# Mutating a nanobody against a YdhG-like domain

The site on this YdhG-like domain-containing protein from Actinomycetota mixes aromatic rings with basic and small polar side chains, spread over strands and loops. A nanobody has to cover the greasy surfaces while finding partners for any polar groups it takes out of water.

Target: MQAYIAAMPDWKSGVGRRLDALIERTVPGVRKAVKWNSPLYGGEGEGWFLGIHCFKRYVKLAFFRGTSLDPMPPGESRSNDTRYFHIHEGDDLDERQLADWVRQASQLPGERM

Starting nanobody: QVQLQESGGGLVQAGGSLRLSCAASGNSFSTRIFGWYRQAPGKEREFVAGISNEGSTKYADSVKGRFTISRDNAKNTVYLQMNSLKPEDTAVYYCAVIRNADPRDLGSVDYWGQGTQVTVSS

Computed backbone of the complex, before any changes:
């Protein structure tokens, strides 16, 4: 996990470190893995509740049970319950909202990878 | 740069089988994530199957149980074994290098192959 975040290009490494710290603080003992070239975070059990995907111009958060979150993350998925949140360079991160989504998502059944 | 060359497409009767191959050039084959996508005339390109660098696989619901993705790191080759073929499987099949765990988002593809035609007659 930490080596992947450190190797994230440009401004994305900084966002990755902030998100990792926020997630760890919000869900003590959170499970972490890098699968499919993506940081994944899981609660207790085998599934994952959150993924971080790097794109050329943005970082995409995937909440795999996003349709069960309140408020619902704005990025729609073509299938499943997944909802997305997009982070662009220079965005102000609403860490209170992000922590609230992470807390809720960690309590839902995870997605298998 | 990575170059991808598909082969093994053709005409087959419904219920038949085909095996597609994708030869990948360039370095780092063993660390890359690959997938197969397909595009029927007048439709959007869609995800078919993906395989991680660790060998984990994902499949579209429409092909689960009939198609198998595999890789041979020694030969720098990705395969798609297609069994129990149906006329609705008719499409151009593309090999791809996938960037992340979200293969249904086409923005997740780094490199596309040229495509190989698969035609399933009734």
């Amino acid at each position: 996990m930490q080596a992947y975040i450190a190797a994230m290009p440009d401004w994305k490494s900084g966002v990755g470190r902030r998100l990792d710290a926020l997630i760890e603080r919000t869900v003590p003992g959170v499970r972490k893995a890098v699968k499919w070239n993506s940081p994944l975070y899981g609660g207790e059990g085998e599934g994952w509740f959150l993924g971080i995907h790097c794109f050329k111009r943005y970082v995409k958060l995937a909440f795999f049970r996003g349709t069960s979150l309140d408020p619902m993350p704005p990025g729609e998925s073509r299938s499943n319950d997944t909802r997305y949140f997009h982070i662009h360079e220079g965005d102000d991160l609403d860490e209170r909202q992000l922590a609230d989504w992470v807390r809720q998502a960690s309590q839902l059944p995870g997605e298998r990878m | 740069q990575v170059q991808l060359q598909e082969s093994g497409g053709g005409l087959v009767q419904a219920g038949g089988s085909l095996r597609l191959s994708c030869a990948a050039s360039g370095n780092s084959f063993s660390t890359r994530i690959f997938g197969w996508y397909r595009q029927a005339p007048g439709k959007e390109r869609e995800f078919v199957a993906g395989i991680s660098n660790e060998g984990s696989t994902k499949y579209a619901d429409s092909v689960k149980g009939r198609f198998t993705i595999s890789r041979d790191n020694a030969k720098n080759t990705v395969y798609l074994q297609m069994n129990s073929l149906k006329p609705e499987d008719t499409a151009v099949y593309y090999c791809a290098v996938i960037r992340n765990a979200d293969p249904r988002d086409l923005g997740s593809v780094d490199y596309w192959g040229q495509g190989t035609q698969v035609t399933v007659s009734s």

All structures and binding outcomes here are computed, not measured. Numbering is sequential along each chain, not an antibody scheme. Each candidate mutates the parent sequence, the best nanobody so far, and is compared with it.

1. The interface after p.Gly50Asn in CDR2 and p.Asn100Ser and p.Asp105Leu in CDR3 is predicted to be far less stable. In the parent, Gly50 grazes target Trp36, Asn100 rests against target His53, and Asp105 forms a salt bridge with target Lys60. Leucine cannot make that bridge, but the candidate has no reliable placement, so the cause remains uncertain.

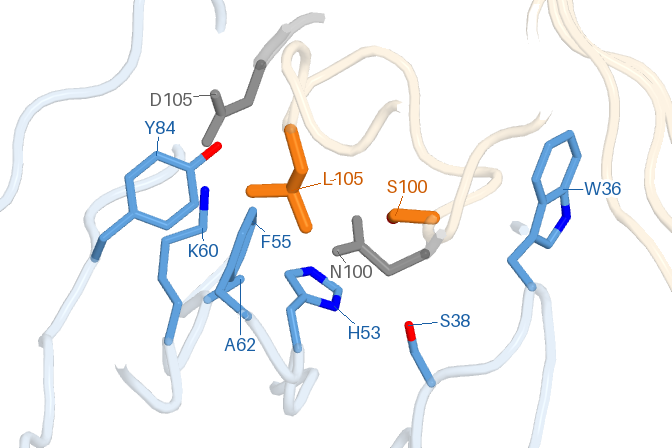
Mutations p.Asp105Leu and p.Asn100Ser laid onto the parent's pose near target His53 and Lys60, with old side chains gray, new ones orange and target residues blue. Dashes in these pictures mark polar contacts in a single prediction; the text counts only contacts that most of the models share.

2. Here p.Arg99His, p.Asn100Phe and p.Asp105Val are examined, all in CDR3. Predicted binding is greatly diminished. The parent's Arg99 hydrogen-bonds through its backbone to target Asn37. Added bulk beside target His53, or losing the carboxylate at 105, could disturb the loop, though no dependable pose emerges to show it.

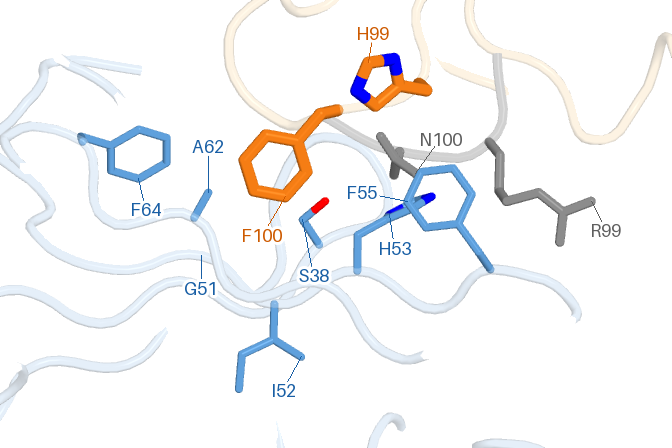
Mutations p.Asn100Phe and p.Arg99His near target His53 and Phe55.

3. Following p.Arg99Thr, p.Asn100Trp and p.Asp105Tyr, the modelled complex is less stable. Large aromatics replace the small polar residues that meet target His53 and Lys60. The salt bridge is again forfeited, but the docking is too uncertain to separate the mutations.

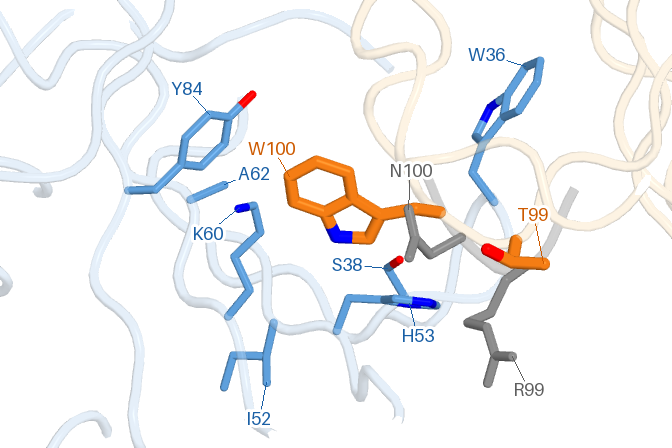
Mutations p.Asn100Trp and p.Arg99Thr near target His53 and Lys60.

4. The thing to know about p.Ser52Ala in CDR2 is that it leaves the predicted interaction about as it was. Alanine lies against target Trp36 as serine did, while the binder's Ser56 trades packing for a hydrogen bond to that tryptophan. The hydroxyl at 52 seems dispensable. The parent stays.

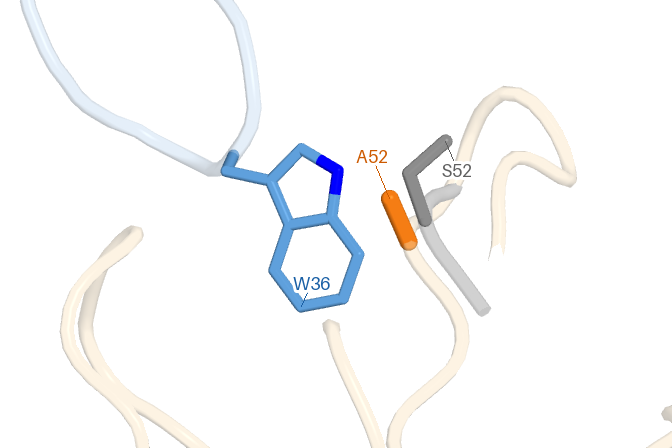
Mutation p.Ser52Ala beside target Trp36.

5. Predicted engagement of the target by the p.Asn100Gly, p.Asp102Asn variant wanes. The parent's Asp102, in CDR3, pairs with target Lys60 and hydrogen-bonds to target Tyr84. An amide gives up the charge, and glycine removes the side chain touching target His53. Either might matter, since the candidate cannot be placed reliably.

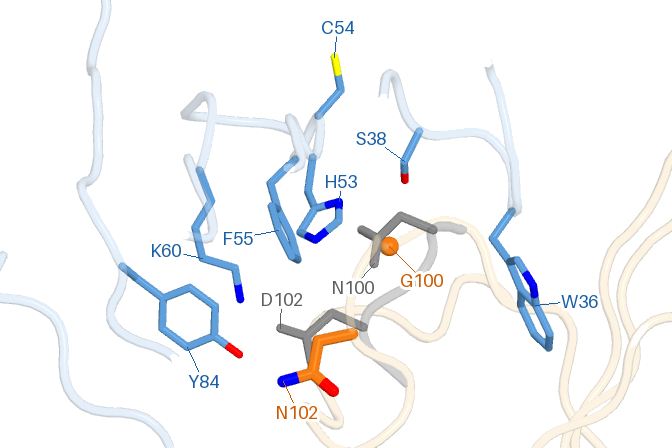
Mutations p.Asp102Asn and p.Asn100Gly laid onto the parent's pose near target His53, Lys60 and Tyr84.

6. The interface after p.Ile33Val in CDR1, p.Lys58Asn in CDR2 and p.Gly107Tyr in CDR3 is predicted to be much less stable. Ile33 and Lys58 both lean on target Trp36, and Gly107 brushes target Phe55. The candidate shortens the first two and adds a ring at the third, and no credible pose shows which hurts.

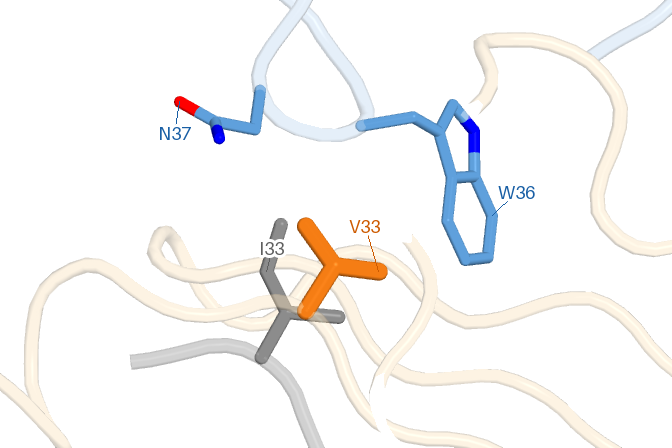
Mutation p.Ile33Val beside target Trp36 and Asn37.

7. Here p.Ile33His, p.Ser52Ala and p.Lys58Ala are examined. Predicted binding is enhanced, and this becomes the parent sequence. His33 keeps isoleucine's contact with target Trp36 and adds a hydrogen bond to its backbone. Ala52 stays against the tryptophan, while Ala58 only grazes it. The pose shifts: binder Glu54 also bonds to the Trp36 backbone, and framework Glu44 loses its salt bridge to target Arg78. The new hydrogen bonds plausibly help, but no mutation can claim the gain alone.

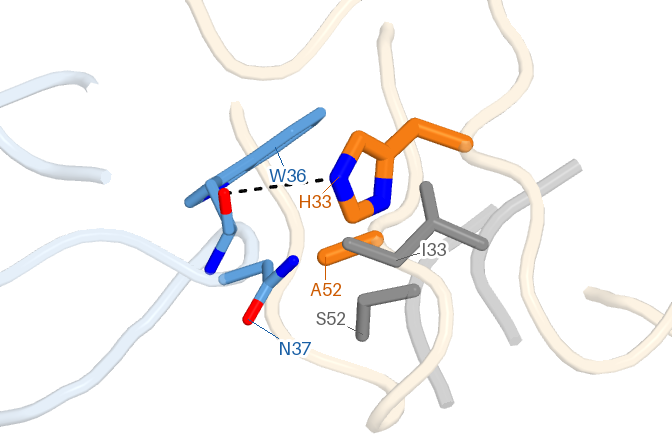
Mutations p.Ile33His and p.Ser52Ala beside target Trp36 and Asn37.

8. Following p.Asp105Ala, the modelled complex is far less stable. In the shifted pose, Asp105 sits against target Ser77 and hydrogen-bonds to target Tyr84 and the Arg78 backbone. A methyl group can make neither bond, and the candidate finds no settled placement. This single mutation suggests that the carboxylate anchors CDR3.

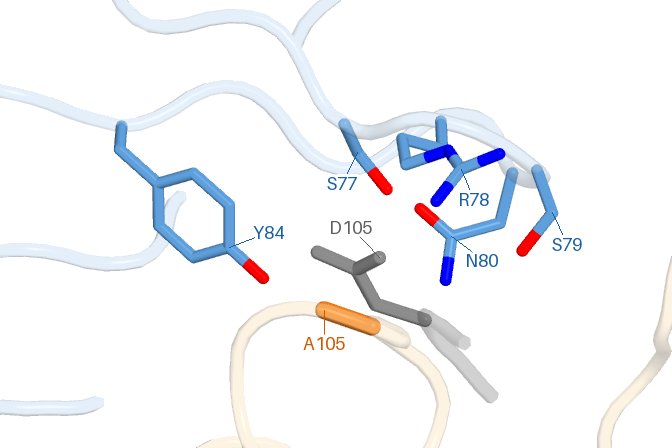
Mutation p.Asp105Ala near target Ser77, Arg78 and Tyr84.

9. The thing to know about p.Pro103Val with p.Asp105Thr, both in CDR3, is that the pair weakens the predicted interaction. Valine keeps proline's contact with target Trp36, but Thr105 bonds to target Lys60 in place of Arg78 and Tyr84. The nanobody shifts, and His33 and Glu54 lose their bonds to the Trp36 backbone. Regaining the salt bridge from Glu44 to target Arg78 apparently does not compensate.

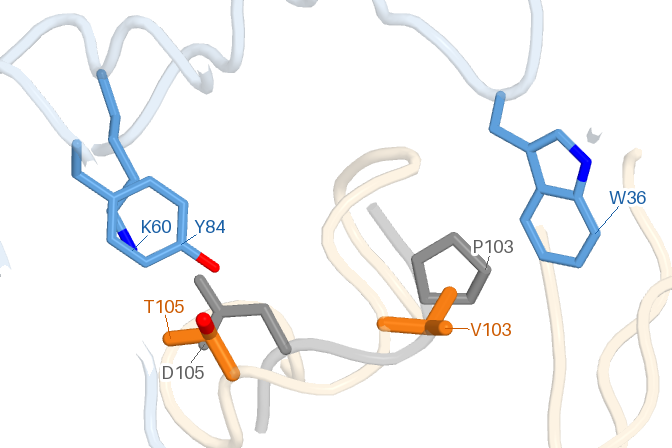
Mutations p.Asp105Thr and p.Pro103Val near target Trp36, Lys60 and Tyr84, with the old binder laid onto the new pose.

10. Predicted engagement by the p.Ile98Arg variant falls sharply. Ile98, in CDR3, hardly reaches target Trp36, so its contacts do not explain the result, and the candidate has no trustworthy pose. A long, charged side chain may disrupt the loop's own packing.

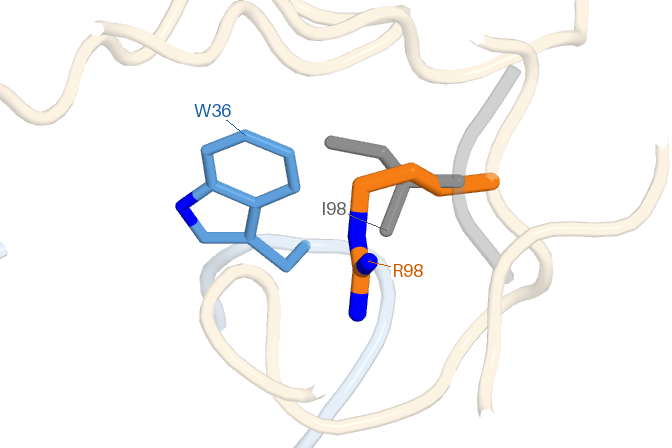
Mutation p.Ile98Arg near target Trp36.

11. The interface after p.Ala52Glu and p.Ser56Arg in CDR2 is predicted to be far less stable. Ala52 fits against target Trp36, and Ser56 skims target Lys35, Trp36 and Met113. Glutamate may crowd a spot that accepts serine or alanine, and arginine may be repelled by the lysine. Without a reliable pose, both remain inferences.

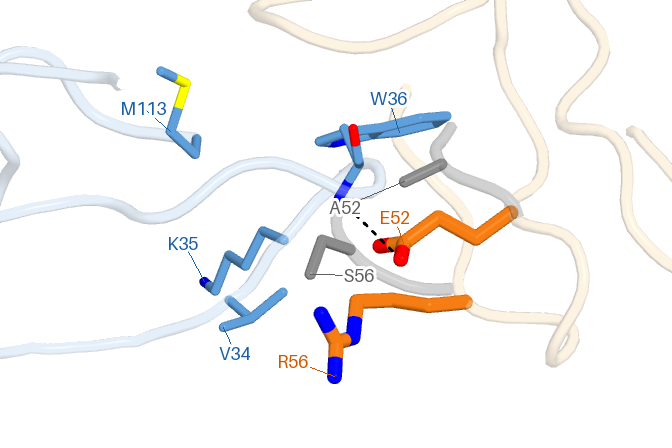
Mutations p.Ala52Glu and p.Ser56Arg near target Lys35, Trp36 and Met113.

12. Here p.Asn100Ser, p.Asp105Val and p.Gly107Ser are examined. Predicted binding is greatly diminished. The parent's Asn100 touches target Asn37 and bonds through its backbone to target His53, while Gly107 grazes target Arg78. No convincing pose forms, and losing the hydrogen bonds of Asp105 could suffice, given the alanine result.

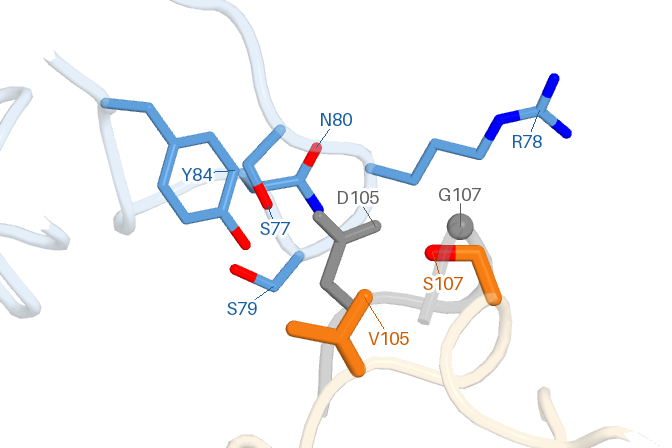
Mutations p.Asp105Val and p.Gly107Ser near target Ser77, Arg78 and Tyr84.

13. Following p.Asn100Gly and p.Ala101Leu in CDR3, the modelled complex is more stable, and both are carried forward. Ala101 scarcely reached target His53, whereas leucine spreads across target Ser38, Gly51, Ile52, His53, Ala62 and Phe64. Gly100 gives up asparagine's contacts, and binder Arg99 takes over the backbone bond to His53. Covering this strand surface probably helps, though the glycine may contribute by letting the loop adjust.

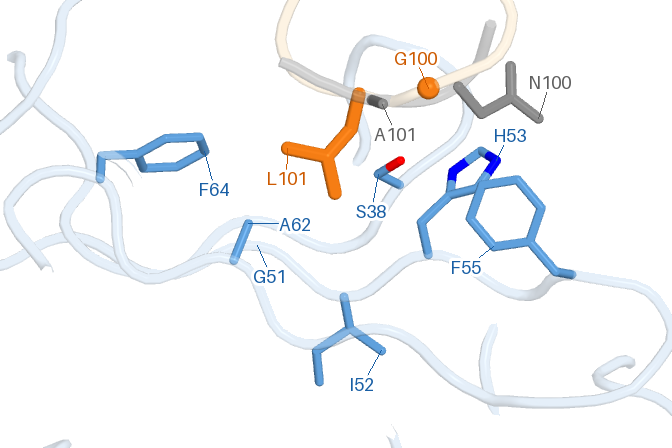
Mutations p.Ala101Leu and p.Asn100Gly near target Ser38, Ile52, His53, Ala62 and Phe64.

14. The thing to know about p.Leu101Phe with p.Pro103Ala is that the pair greatly weakens the predicted interaction. Phenylalanine keeps leucine's partners and also reaches target Trp36 and Met113, while Ala103 loses proline's hold on Trp36. Binder Asp102 leaves target Phe64 and Thr82 for Tyr84. The ring may be too bulky, or the loop may need proline's rigidity.

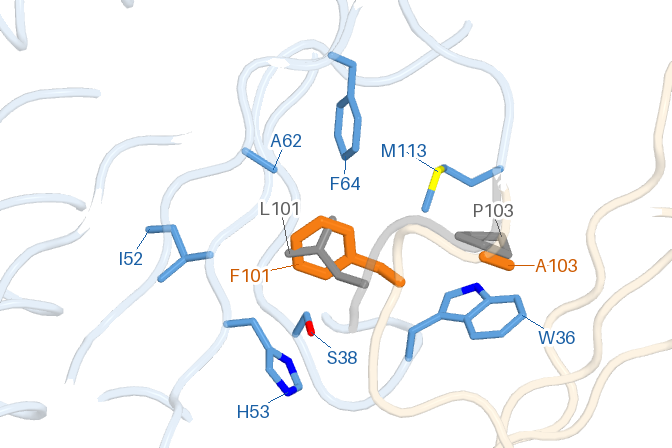
Mutations p.Leu101Phe and p.Pro103Ala near target Trp36, His53, Phe64 and Met113.

15. Predicted engagement by the p.Glu54Asp, p.Leu101Gln variant drops steeply. In CDR2, the shorter Asp54 loses glutamate's contact with target Lys35 and its bond to the Trp36 backbone, and His33 loses its bond there too. Gln101 hydrogen-bonds to the backbone of target Gly51 and Lys60, but that may not repay the cost of burying an amide where leucine sat. Either mutation could be responsible.

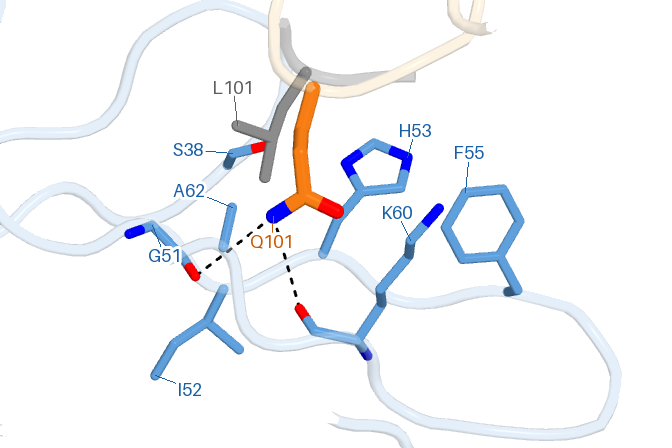
Mutation p.Leu101Gln near target Gly51, His53, Lys60 and Ala62.

16. The interface after p.Asp102Asn is predicted to be far more stable, making this the parent sequence. Asp102 lay against target Phe64 and bonded to target Asn80 and Thr82. Asparagine bonds to Thr82 and Tyr84, and binder Arg104 gains a bond to the backbone of target Arg112. The aspartate no longer had its original salt bridge to target Lys60, so a neutral amide is plausibly cheaper to bury. That may explain the contrast with candidate 5, where the same mutation removed a paired charge.

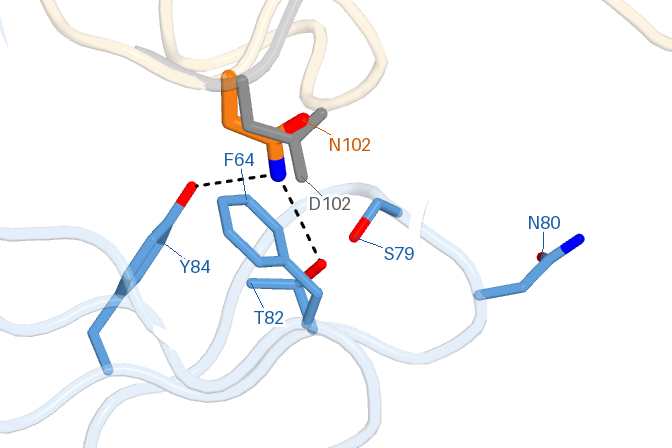
Mutation p.Asp102Asn near target Phe64, Asn80, Thr82 and Tyr84.

17. Here p.Ala58Ile, p.Asn102Leu and p.Arg104Gln are examined. Predicted binding is greatly diminished. Ile58 adds packing against target Trp36 and Met113, but Leu102 swaps asparagine's hydrogen bonds for contact with target Phe64 and Thr82. In CDR3, Gln104 loses arginine's salt bridge to target Glu111 and its bond to the Arg112 backbone. The extra nonpolar contact seems a poor exchange for these polar links.

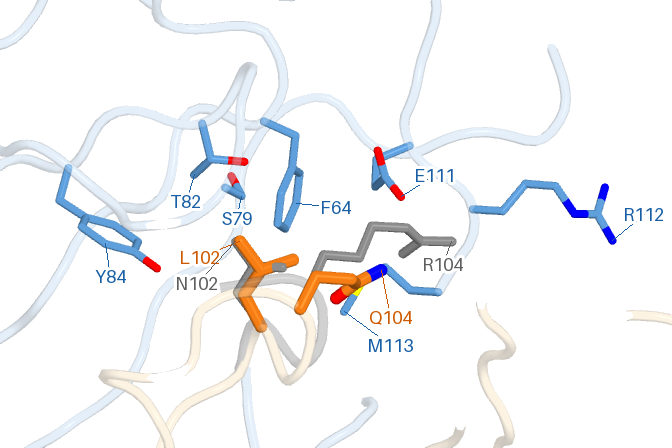
Mutations p.Asn102Leu and p.Arg104Gln near target Thr82, Tyr84, Glu111 and Arg112.

18. Following p.Gly107Arg, the modelled complex is less stable. Where glycine merely grazed target Arg78, arginine presses a like charge against it. Binder Leu106 loses its packing there, and Asn102 exchanges target Thr82 for Ser79. Repulsion and crowding probably outweigh the restored salt bridge between binder Glu44 and Arg78.

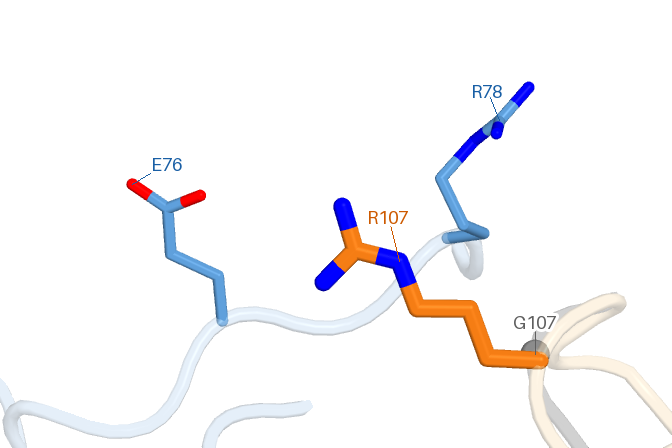
Mutation p.Gly107Arg near target Glu76 and Arg78.

19. The thing to know about p.Ala52Gly, p.Asn102Val and p.Pro103His is that together they greatly weaken the predicted interaction. They alter two residues lying against target Trp36 and remove the amide that bonds to target Thr82 and Tyr84. The candidate cannot be docked with any certainty, so the blame cannot be apportioned.

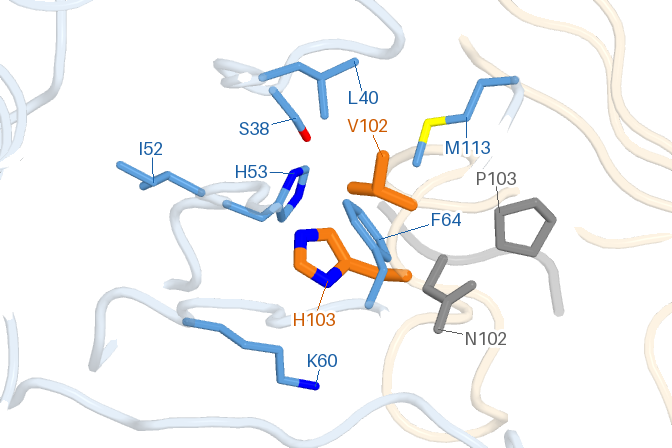
Mutations p.Asn102Val and p.Pro103His near target His53, Lys60 and Phe64.

The best design overall is candidate 16, which carries p.Ile33His, p.Ser52Ala, p.Lys58Ala, p.Asn100Gly, p.Ala101Leu and p.Asp102Asn. It is predicted to bind far better than the starting nanobody, with a confidently modelled interface.

Final nanobody: QVQLQESGGGLVQAGGSLRLSCAASGNSFSTRHFGWYRQAPGKEREFVAGIANEGSTAYADSVKGRFTISRDNAKNTVYLQMNSLKPEDTAVYYCAVIRGLNPRDLGSVDYWGQGTQVTVSS

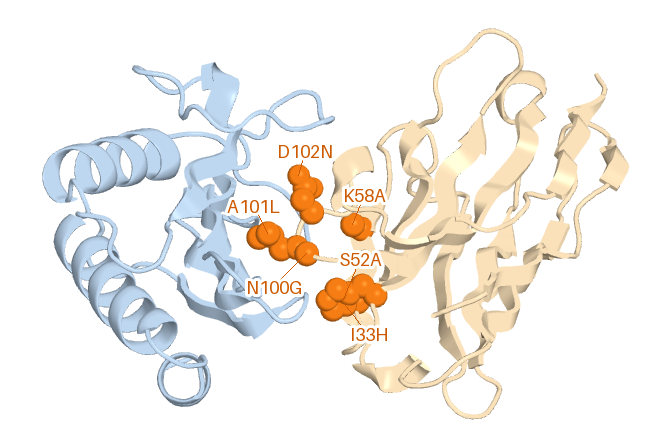
The final complex, with the target pale blue, the binder pale orange and side chains that differ from the start as orange spheres.

The predictions favor a binder that surrounds target Trp36, with His33, a small residue at 52 and Pro103 against it, and His33 and Glu54 bonding to its backbone. They favor leucine at 101, following Gly100, to cover the target strands around His53 and Ala62, although neither choice is tested alone.

The clearest preferences are polar: a neutral asparagine at 102 for target Thr82 and Tyr84, and aspartate at 105 for Tyr84 and the Arg78 backbone. Arg104, paired with target Glu111, also looks worth keeping. The predictions disfavor replacing Asp105 and placing arginine at 98 or at 107, beside target Arg78. On the weaker evidence of combined mutations, they also disfavor shortening Glu54, putting a ring or an amide at 101, and trading the hydrogen bonds at 102 for nonpolar bulk.